# Editing a nanobody against FliT

The target was the flagellar protein FliT from Endozoicomonas, possibly just one domain of it. Its site was a mostly helical surface that mixed charged and hydrophobic side chains, with a short loop along one edge.

Target sequence: MKNPDIVKEKLQEAIHNLSTATRNKDWTTLEALDSEARQAIEDALENGSSPSEEVKRLLGDLQMLYQEMISACQLERDHIQEQLMASKRRQAAIDSYQQSDKSRG

Starting nanobody: QVQLVESGGGLVQAGGSLRLSCAASGYTFSRFNTGWYRQAPGKERELVAGILSISGYTYYADSVKGRFTISRDNAKNTVYLQMNSLKPEDTAVYYCAARLPGSGGPDYWGQGTQVTVSS

The two are predicted to dock like this:
Amino acid sequence: MKNPDIVKEKLQEAIHNLSTATRNKDWTTLEALDSEARQAIEDALENGSSPSEEVKRLLGDLQMLYQEMISACQLERDHIQEQLMASKRRQAAIDSYQQSDKSRG
Amino acid sequence: QVQLVESGGGLVQAGGSLRLSCAASGYTFSRFNTGWYRQAPGKERELVAGILSISGYTYYADSVKGRFTISRDNAKNTVYLQMNSLKPEDTAVYYCAARLPGSGGPDYWGQGTQVTVSS
Repeated sequence: MKNPDIVKEKLQEAIHNLSTATRNKDWTTLEALDSEARQAIEDALENGSSPSEEVKRLLGDLQMLYQEMISACQLERDHIQEQLMASKRRQAAIDSYQQSDKSRG
Repeated sequence: QVQLVESGGGLVQAGGSLRLSCAASGYTFSRFNTGWYRQAPGKERELVAGILSISGYTYYADSVKGRFTISRDNAKNTVYLQMNSLKPEDTAVYYCAARLPGSGGPDYWGQGTQVTVSS
């Protein structure tokens, strides 16, 4: 059912769109793009029990990109918390980030 | 193994500029998140700036934001730190570090390059 070239194109598009949203700190767009990326992953895995080498590479890139997205969100959350501790006036920004802790490397 | 070699450090007067380079060799550098750290005498090593490999997301310590710019040239396997409007407080050994996404901290470090800012 799924054309292999369309599967690759969808994976490439997902990587591009997620990367751009992450770079621009566009977290609202990033949430919407996550659903499309998960569909592209499911389509890639459905097309065969043994994906092509290029599809495997694209899936690996996407996995690493999700790790980058988590890191970027954590860095942004930590920055917002520091600003709120200084400001005491911007309470509304924090509630969605309660799950993350600041980490140091 | 990944090897990281910093260059571009030196002595500069306050208000001046320097550009640090971090040349990488070995392993697949393009998949590593790269950062610049610095350590002043008597202080702990701190993250100054970072760049994420696939997205290109950048992060800066508040003390250098607006003055320092991190950038990456994947064709040369090199990451740069452009340092403008330098202050004596920026005096430190600067280290390039590489980290795989999802690891708890840097996996590879350079040997460091001295930056000294005189008043």

Every structure and outcome here was computed, and none was measured in an experiment. Numbering runs sequentially along each chain, without a special antibody scheme.

In the starting model, the binder's CDR2 loop made most of the contacts. Its S53, I54 and S55 hydrogen-bonded to target E68, its L52 lay against target E68 and A72, and its Y57 reached target T22, K25, W27, A72 and E76. Binder R31 in CDR1 and P101 in CDR3 both touched target M64. A script chose the edits, applying each set to the running best.

## Step 1: F29A/I54L

The F29A/I54L variant was predicted to bind about as well as the running best, the starting design, and was not kept. Binder position 29 in CDR1 had no consistent target contact with either residue. At 54, leucine kept the backbone hydrogen bond to target E68 and the packing on L65, while trading packing on E68 for D61 and M64. The wider reach brought no net gain in this pairing.

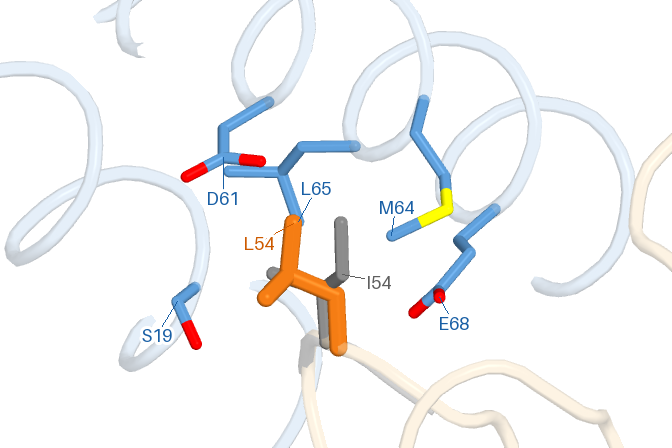
I54L beside target S19, D61, M64, L65 and E68, with the old side chain in gray, the new one in orange and target residues in blue. Dashes in these pictures mark polar contacts in a single prediction; the text goes by what most predictions agree on, which may be fewer bonds.

## Step 2: G56I/G105N

G56I/G105N, compared with the running best, was predicted to reduce affinity sharply. Binder G56 in CDR2 had only grazed target R23, and G105 in CDR3 had made no stable contact. The variant could not be placed reliably on the target. Glycine permits backbone turns that other residues resist, so either edit may have strained a loop.

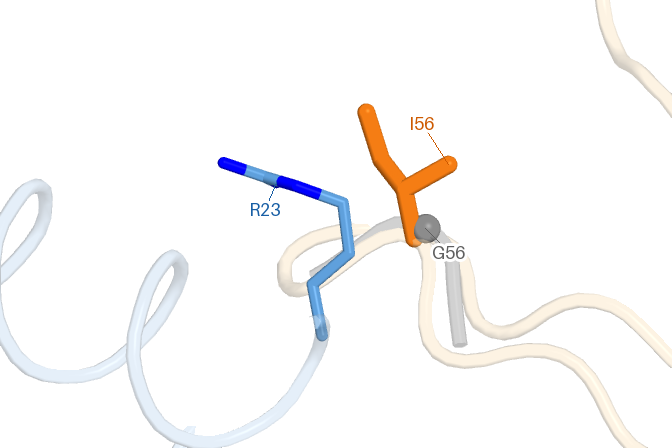
G56I with target R23.

## Step 3: R31L

R31L left the binder's predicted hold on the target much looser than that of the running best. Arginine had rested against target M64, and with leucine no dependable binding arrangement emerged. Leucine might seem a natural partner for methionine, but this exposed edge may have needed a longer side chain with a polar end.

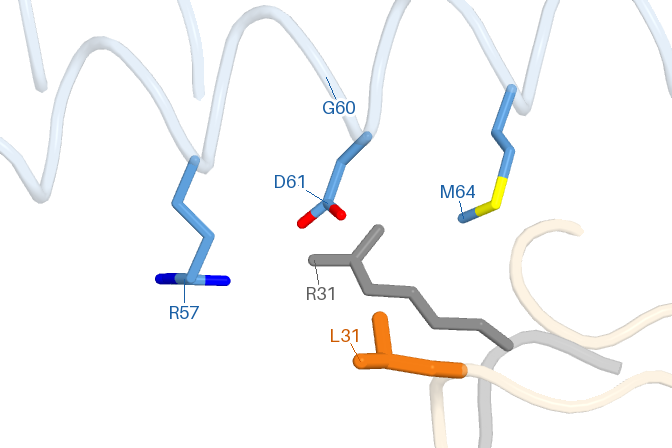
R31L near target R57, G60, D61 and M64.

## Step 4: N33H/G104D

The N33H/G104D variant and the running best came out about level in predicted binding, so neither edit was carried forward. In CDR1, histidine packed against target E68, which asparagine had merely brushed. CDR3 position 104 had no lasting contact before or after. Binder R31 lost its packing on target M64, and binder S55 lost target S19, perhaps cancelling the gain.

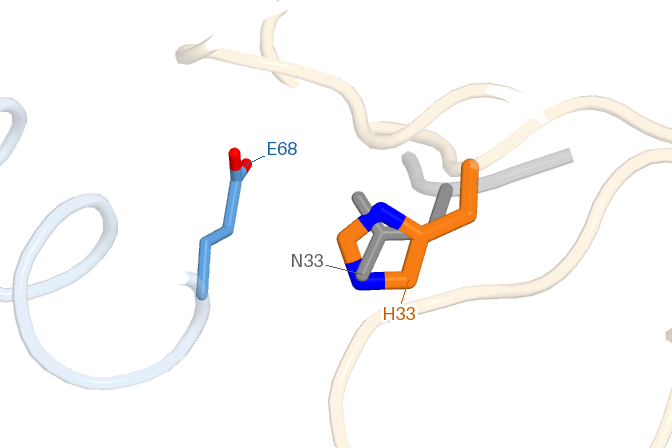
N33H beside target E68.

## Step 5: R31Y/G102Y

R31Y/G102Y was predicted to roughly preserve affinity, and the running best stayed in place. Tyrosine at binder 31 still packed on target M64. In CDR3, G102 had hardly reached target Q67, whereas Y102 lay against Q63 and Q67 and hydrogen-bonded to Q63. The tie could have hidden a gain at one position and a loss at the other.

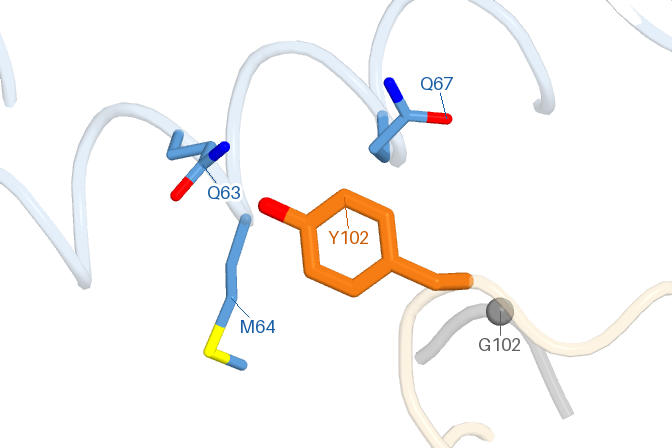
G102Y with target Q63, M64 and Q67.

## Step 6: I54L/R99K

I54L/R99K tightened the binder's predicted hold, and this variant became the running best. Binder L54 kept isoleucine's contacts with target L65 and E68, including the backbone hydrogen bond, and added D61 and M64. Leucine branches farther from the backbone, which may have suited this partly hydrophobic patch. CDR3 position 99 only skimmed target S71 with either residue. Since I54L had also appeared in the tie of step 1, the credit belonged to the pair.

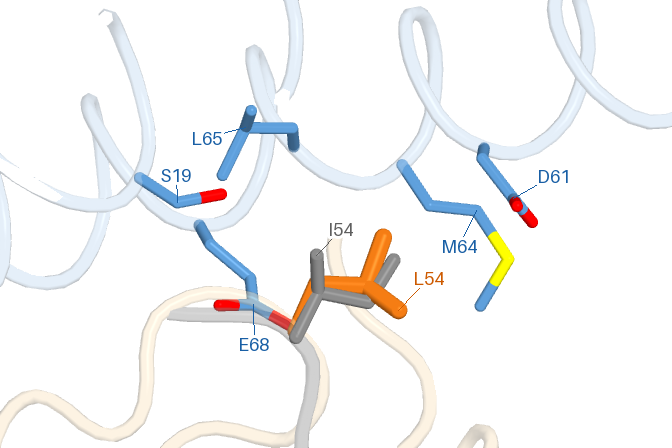
I54L among target S19, D61, M64, L65 and E68.

## Step 7: Y57W/T58D

Against the running best, the Y57W/T58D variant bound more weakly in the prediction. Tryptophan kept the tyrosine's packing and added target L75, but lost the hydrogen bond to target E76. Binder D58 formed a salt bridge and a backbone hydrogen bond with target K25, which threonine had scarcely touched. Elsewhere, binder L52 lost target A72 and binder S55 lost target S19. The new contacts apparently did not repay the missing bond and the disturbed CDR2 packing.

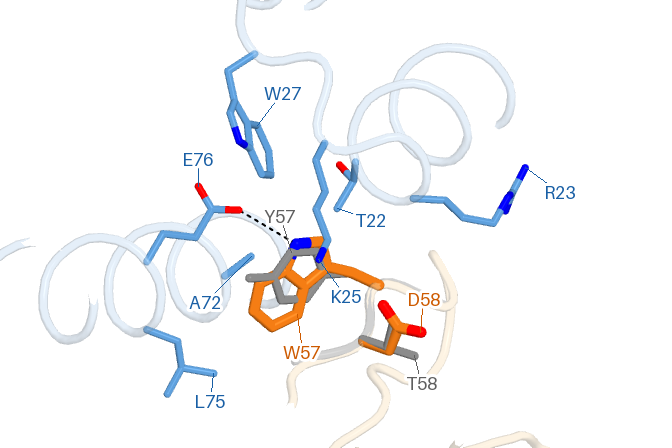
Y57W/T58D with target T22, R23, K25, W27, A72, L75 and E76.

## Step 8: S53H/L54N

S53H/L54N was predicted to cut affinity far below that of the running best. Both binder residues had offered backbone hydrogen bonds to target E68, and the variant yielded no trustworthy complex. Histidine may have crowded the loop, or polar asparagine may have been a poor substitute for leucine against target M64 and L65.

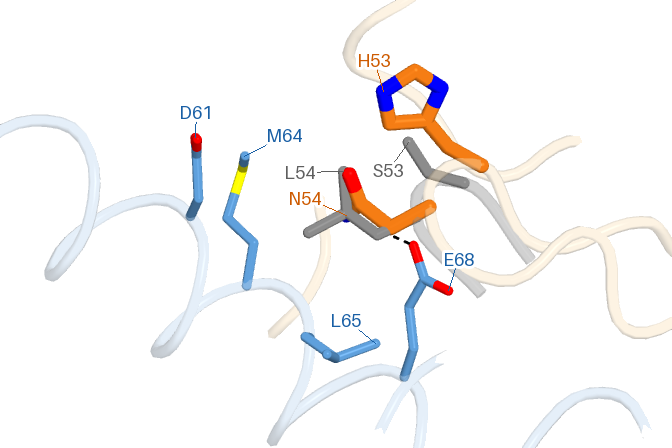
S53H/L54N near target D61, M64, L65 and E68.

## Step 9: L54H/G56E

L54H/G56E left the modelled hold far looser than the running best's. Binder L54 had covered the patch around target M64 and L65, with G56 just beside target R23. Glutamate could in principle pair with that arginine, but the variant's position on the target was too uncertain to show it. Losing either the hydrophobic side chain or the flexible glycine could have been responsible.

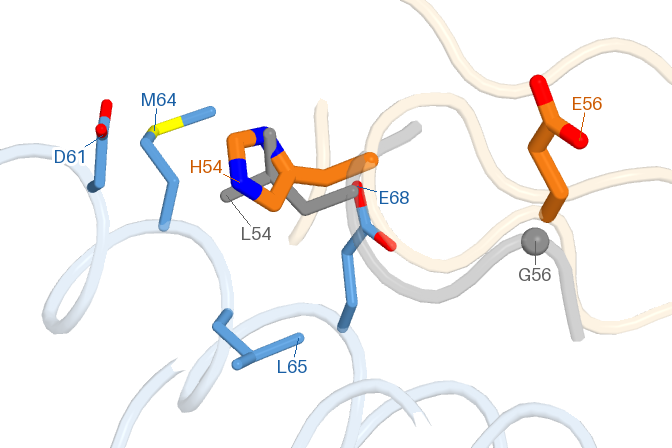
L54H/G56E near target D61, M64, L65 and E68.

## Step 10: L52Y

The L52Y variant was predicted to bind tighter and took over as the running best. Tyrosine retained leucine's packing on target E68 and A72, and added both packing and a hydrogen bond at target S71. Binder Y57 lost its contact with target W27. This lone edit earned the credit, probably because the small side chains of S71 and A72 left room for a broad ring.

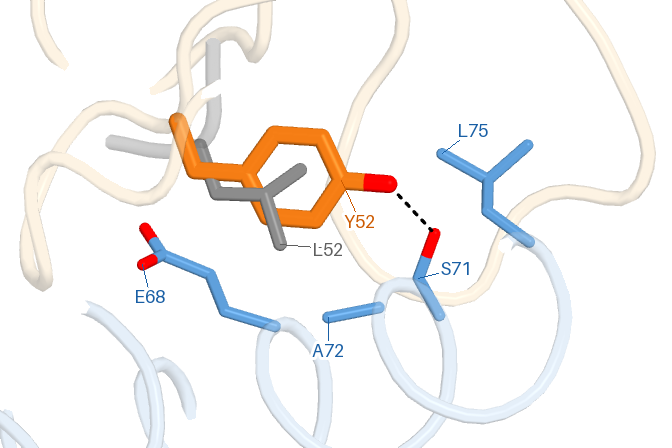
L52Y against target E68, S71, A72 and L75.

## Step 11: L54W/Y57L

L54W/Y57L, compared with the running best, was predicted to lower affinity greatly. No convincing placement was found, so only the old contacts offered clues. Tryptophan may have been too bulky for binder L54's spot by target M64 and L65. Leucine at 57, meanwhile, could not supply the tyrosine's hydrogen bond to target E76.

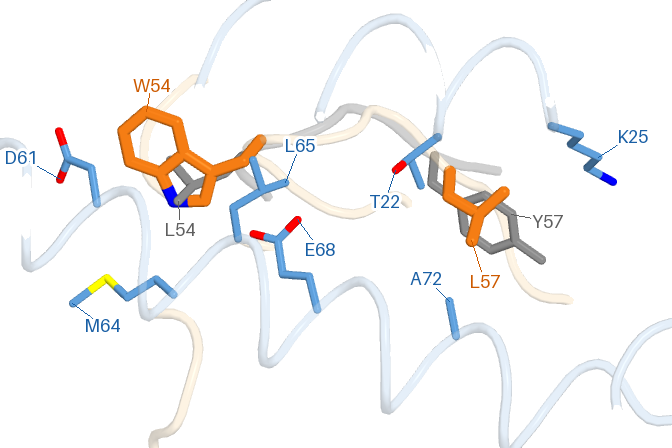
L54W/Y57L with target T22, K25, D61, M64, L65, E68 and A72.

## Step 12: S53M

S53M loosened the predicted hold relative to the running best. Binder serine had hydrogen-bonded to target E68 through both backbone and side chain, and methionine kept only the backbone bond. Binder P101 also lost its packing on E68. A small polar residue seemed to fit better beside this carboxylate than a long hydrophobic one.

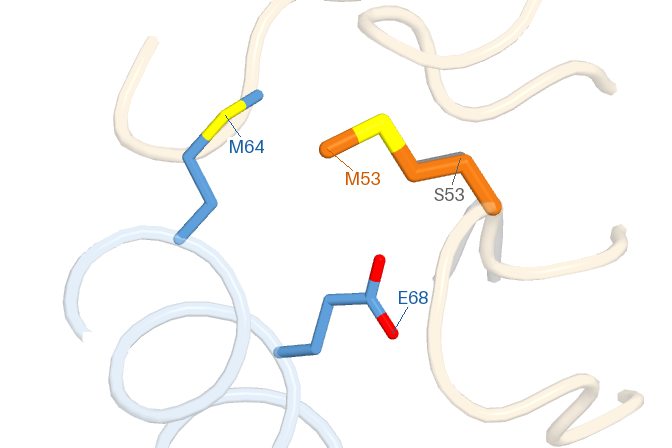
S53M beside target M64 and E68.

## Step 13: R31T/Y52H

The R31T/Y52H variant fell far behind the running best in predicted binding. Binder T31 made only glancing contact with target M64, where arginine had packed. Binder H52 still lay on target E68, S71 and A72 but lost the hydrogen bond to S71. Binder Y57 regained target W27, without rescuing the design. Both new side chains were shorter, and either could have accounted for the drop.

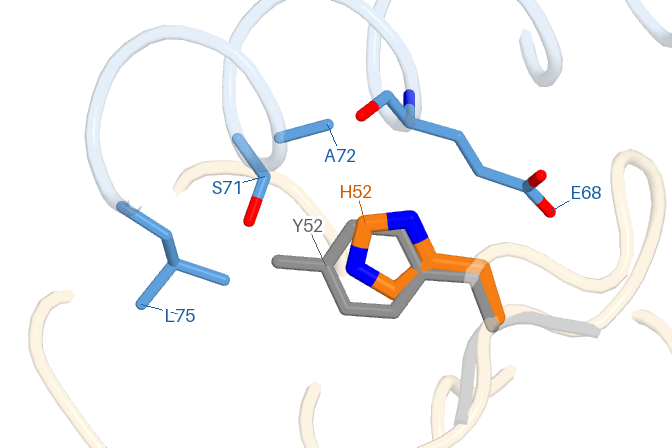
Y52H with target E68, S71, A72 and L75.

## Step 14: R31G/Y57M

R31G/Y57M was predicted to reduce affinity steeply against the running best, and gave no reliable bound structure. Glycine removed the binder side chain that had rested on target M64. Methionine replaced the ring spanning target T22, K25 and A72, along with the hydroxyl bonded to E76. The pair probably weakened both sides of the interface.

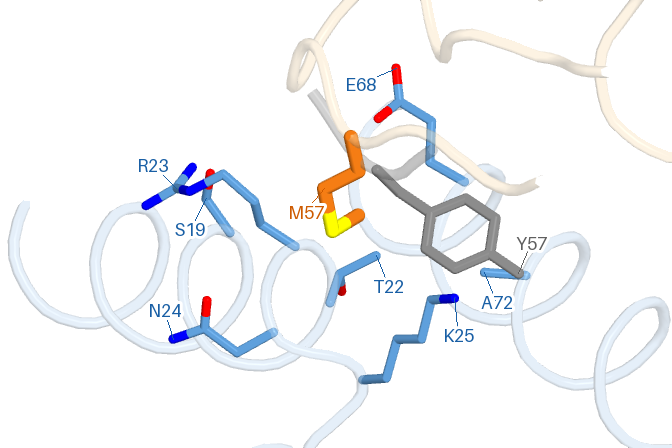
Y57M, with the variant laid onto the earlier design's pose, near target S19, T22, R23, N24, K25, E68 and A72.

## Step 15: L100S/G102Y

L100S/G102Y made the predicted hold tighter, and the variant became the running best. CDR3 position 100 had no persistent target contact with either residue. Where glycine had only brushed target Q67, binder Y102 packed along target Q63, M64 and Q67 and hydrogen-bonded to the backbone of M64. Binder R31 gained a salt bridge with target D61, while binder S53 lost its side-chain bond to target E68 and binder P101 lost target Q67.

The ring's coverage of the helix was a plausible source of the gain. However, G102Y was never tried alone, and S100 could have helped by reshaping the loop.

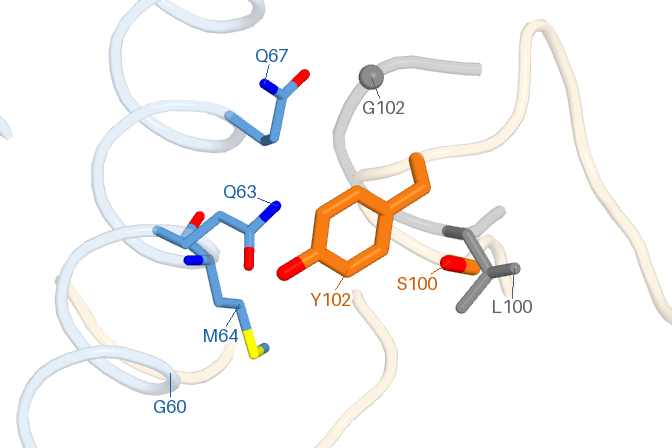
L100S/G102Y with target G60, Q63, M64 and Q67.

## Step 16: S53H/Y57Q

The S53H/Y57Q variant was predicted to bind far more weakly than the running best, and could not be positioned with confidence. Histidine again put bulk where the binder's backbone met target E68. Glutamine at 57 could donate a hydrogen bond, but lacked the ring that had lain across target T22, K25, A72 and E76. Either change might have unseated CDR2.

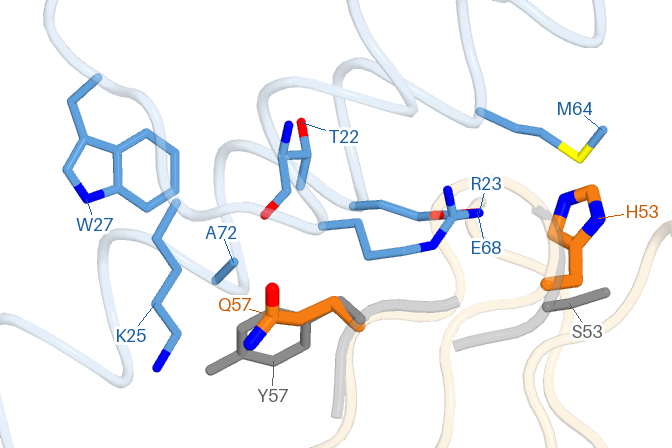
S53H/Y57Q near target T22, R23, K25, W27, M64, E68 and A72.

## Step 17: Y52F/L54I

Y52F/L54I was predicted to leave affinity about unchanged, so the running best stood. Binder F52 kept the ring packing but lost the hydrogen bond to target S71. Binder I54 kept target M64, L65 and E68, losing D61 and a backbone bond to S19. Binder P101 regained target Q67, while binder Y57 lost packing on target E76, and the hydrogen bonds from binder D62 to target H79 and binder Y102 to target M64 disappeared. These losses did not explain a tie, but suggested that the ring at 52 mattered more than its hydroxyl.

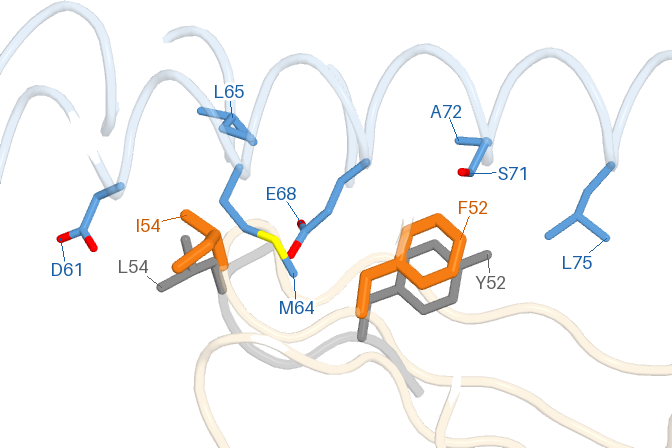
Y52F/L54I with target D61, M64, L65, E68, S71, A72 and L75.

## The final design

The best design came from step 15 and carried L52Y/I54L/R99K/L100S/G102Y. It was predicted to bind far better than the start, with moderate confidence in the modelled interface.

Final sequence: QVQLVESGGGLVQAGGSLRLSCAASGYTFSRFNTGWYRQAPGKERELVAGIYSLSGYTYYADSVKGRFTISRDNAKNTVYLQMNSLKPEDTAVYYCAAKSPYSGGPDYWGQGTQVTVSS

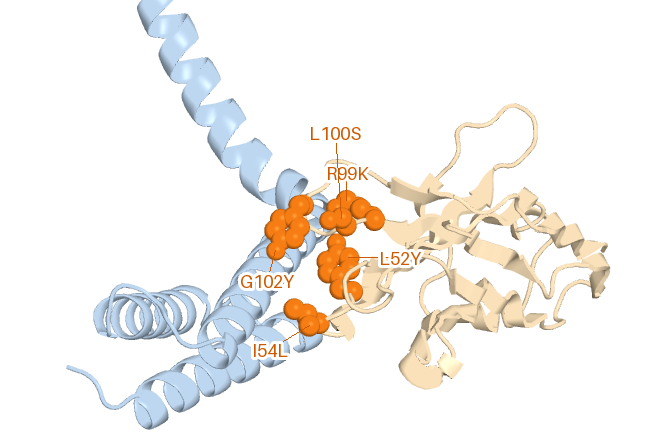
The final complex, with the target in pale blue, the binder in pale orange and side chains that differ from the start as orange spheres.

## What FliT wants from a binder

The predictions favored a CDR2 that gathered hydrogen bonds around target E68, using the backbone of binder positions 53 to 55 and the hydroxyl of S55. They favored a small serine at 53 and a medium aliphatic residue, leucine or isoleucine, at 54 against target M64 and L65.

Aromatic rings surrounded that core. Binder 52 suited tyrosine, or apparently phenylalanine, over target S71 and A72. Binder 57 did best as tyrosine, pairing broad packing with a bond to target E76. The favored design also laid Y102 along target Q63, M64 and Q67, and kept R31 between target M64 and D61. Unedited binder Y59, D62 and P101 added contacts with target L75, with H79, and with M64 and E68, respectively.

The predictions disfavored leucine at binder 31 and methionine at 53. With less certainty, because these edits came in pairs, they argued against small residues at 31, histidine at 52 or 53, polar or very large residues at 54, and replacing G56 or Y57.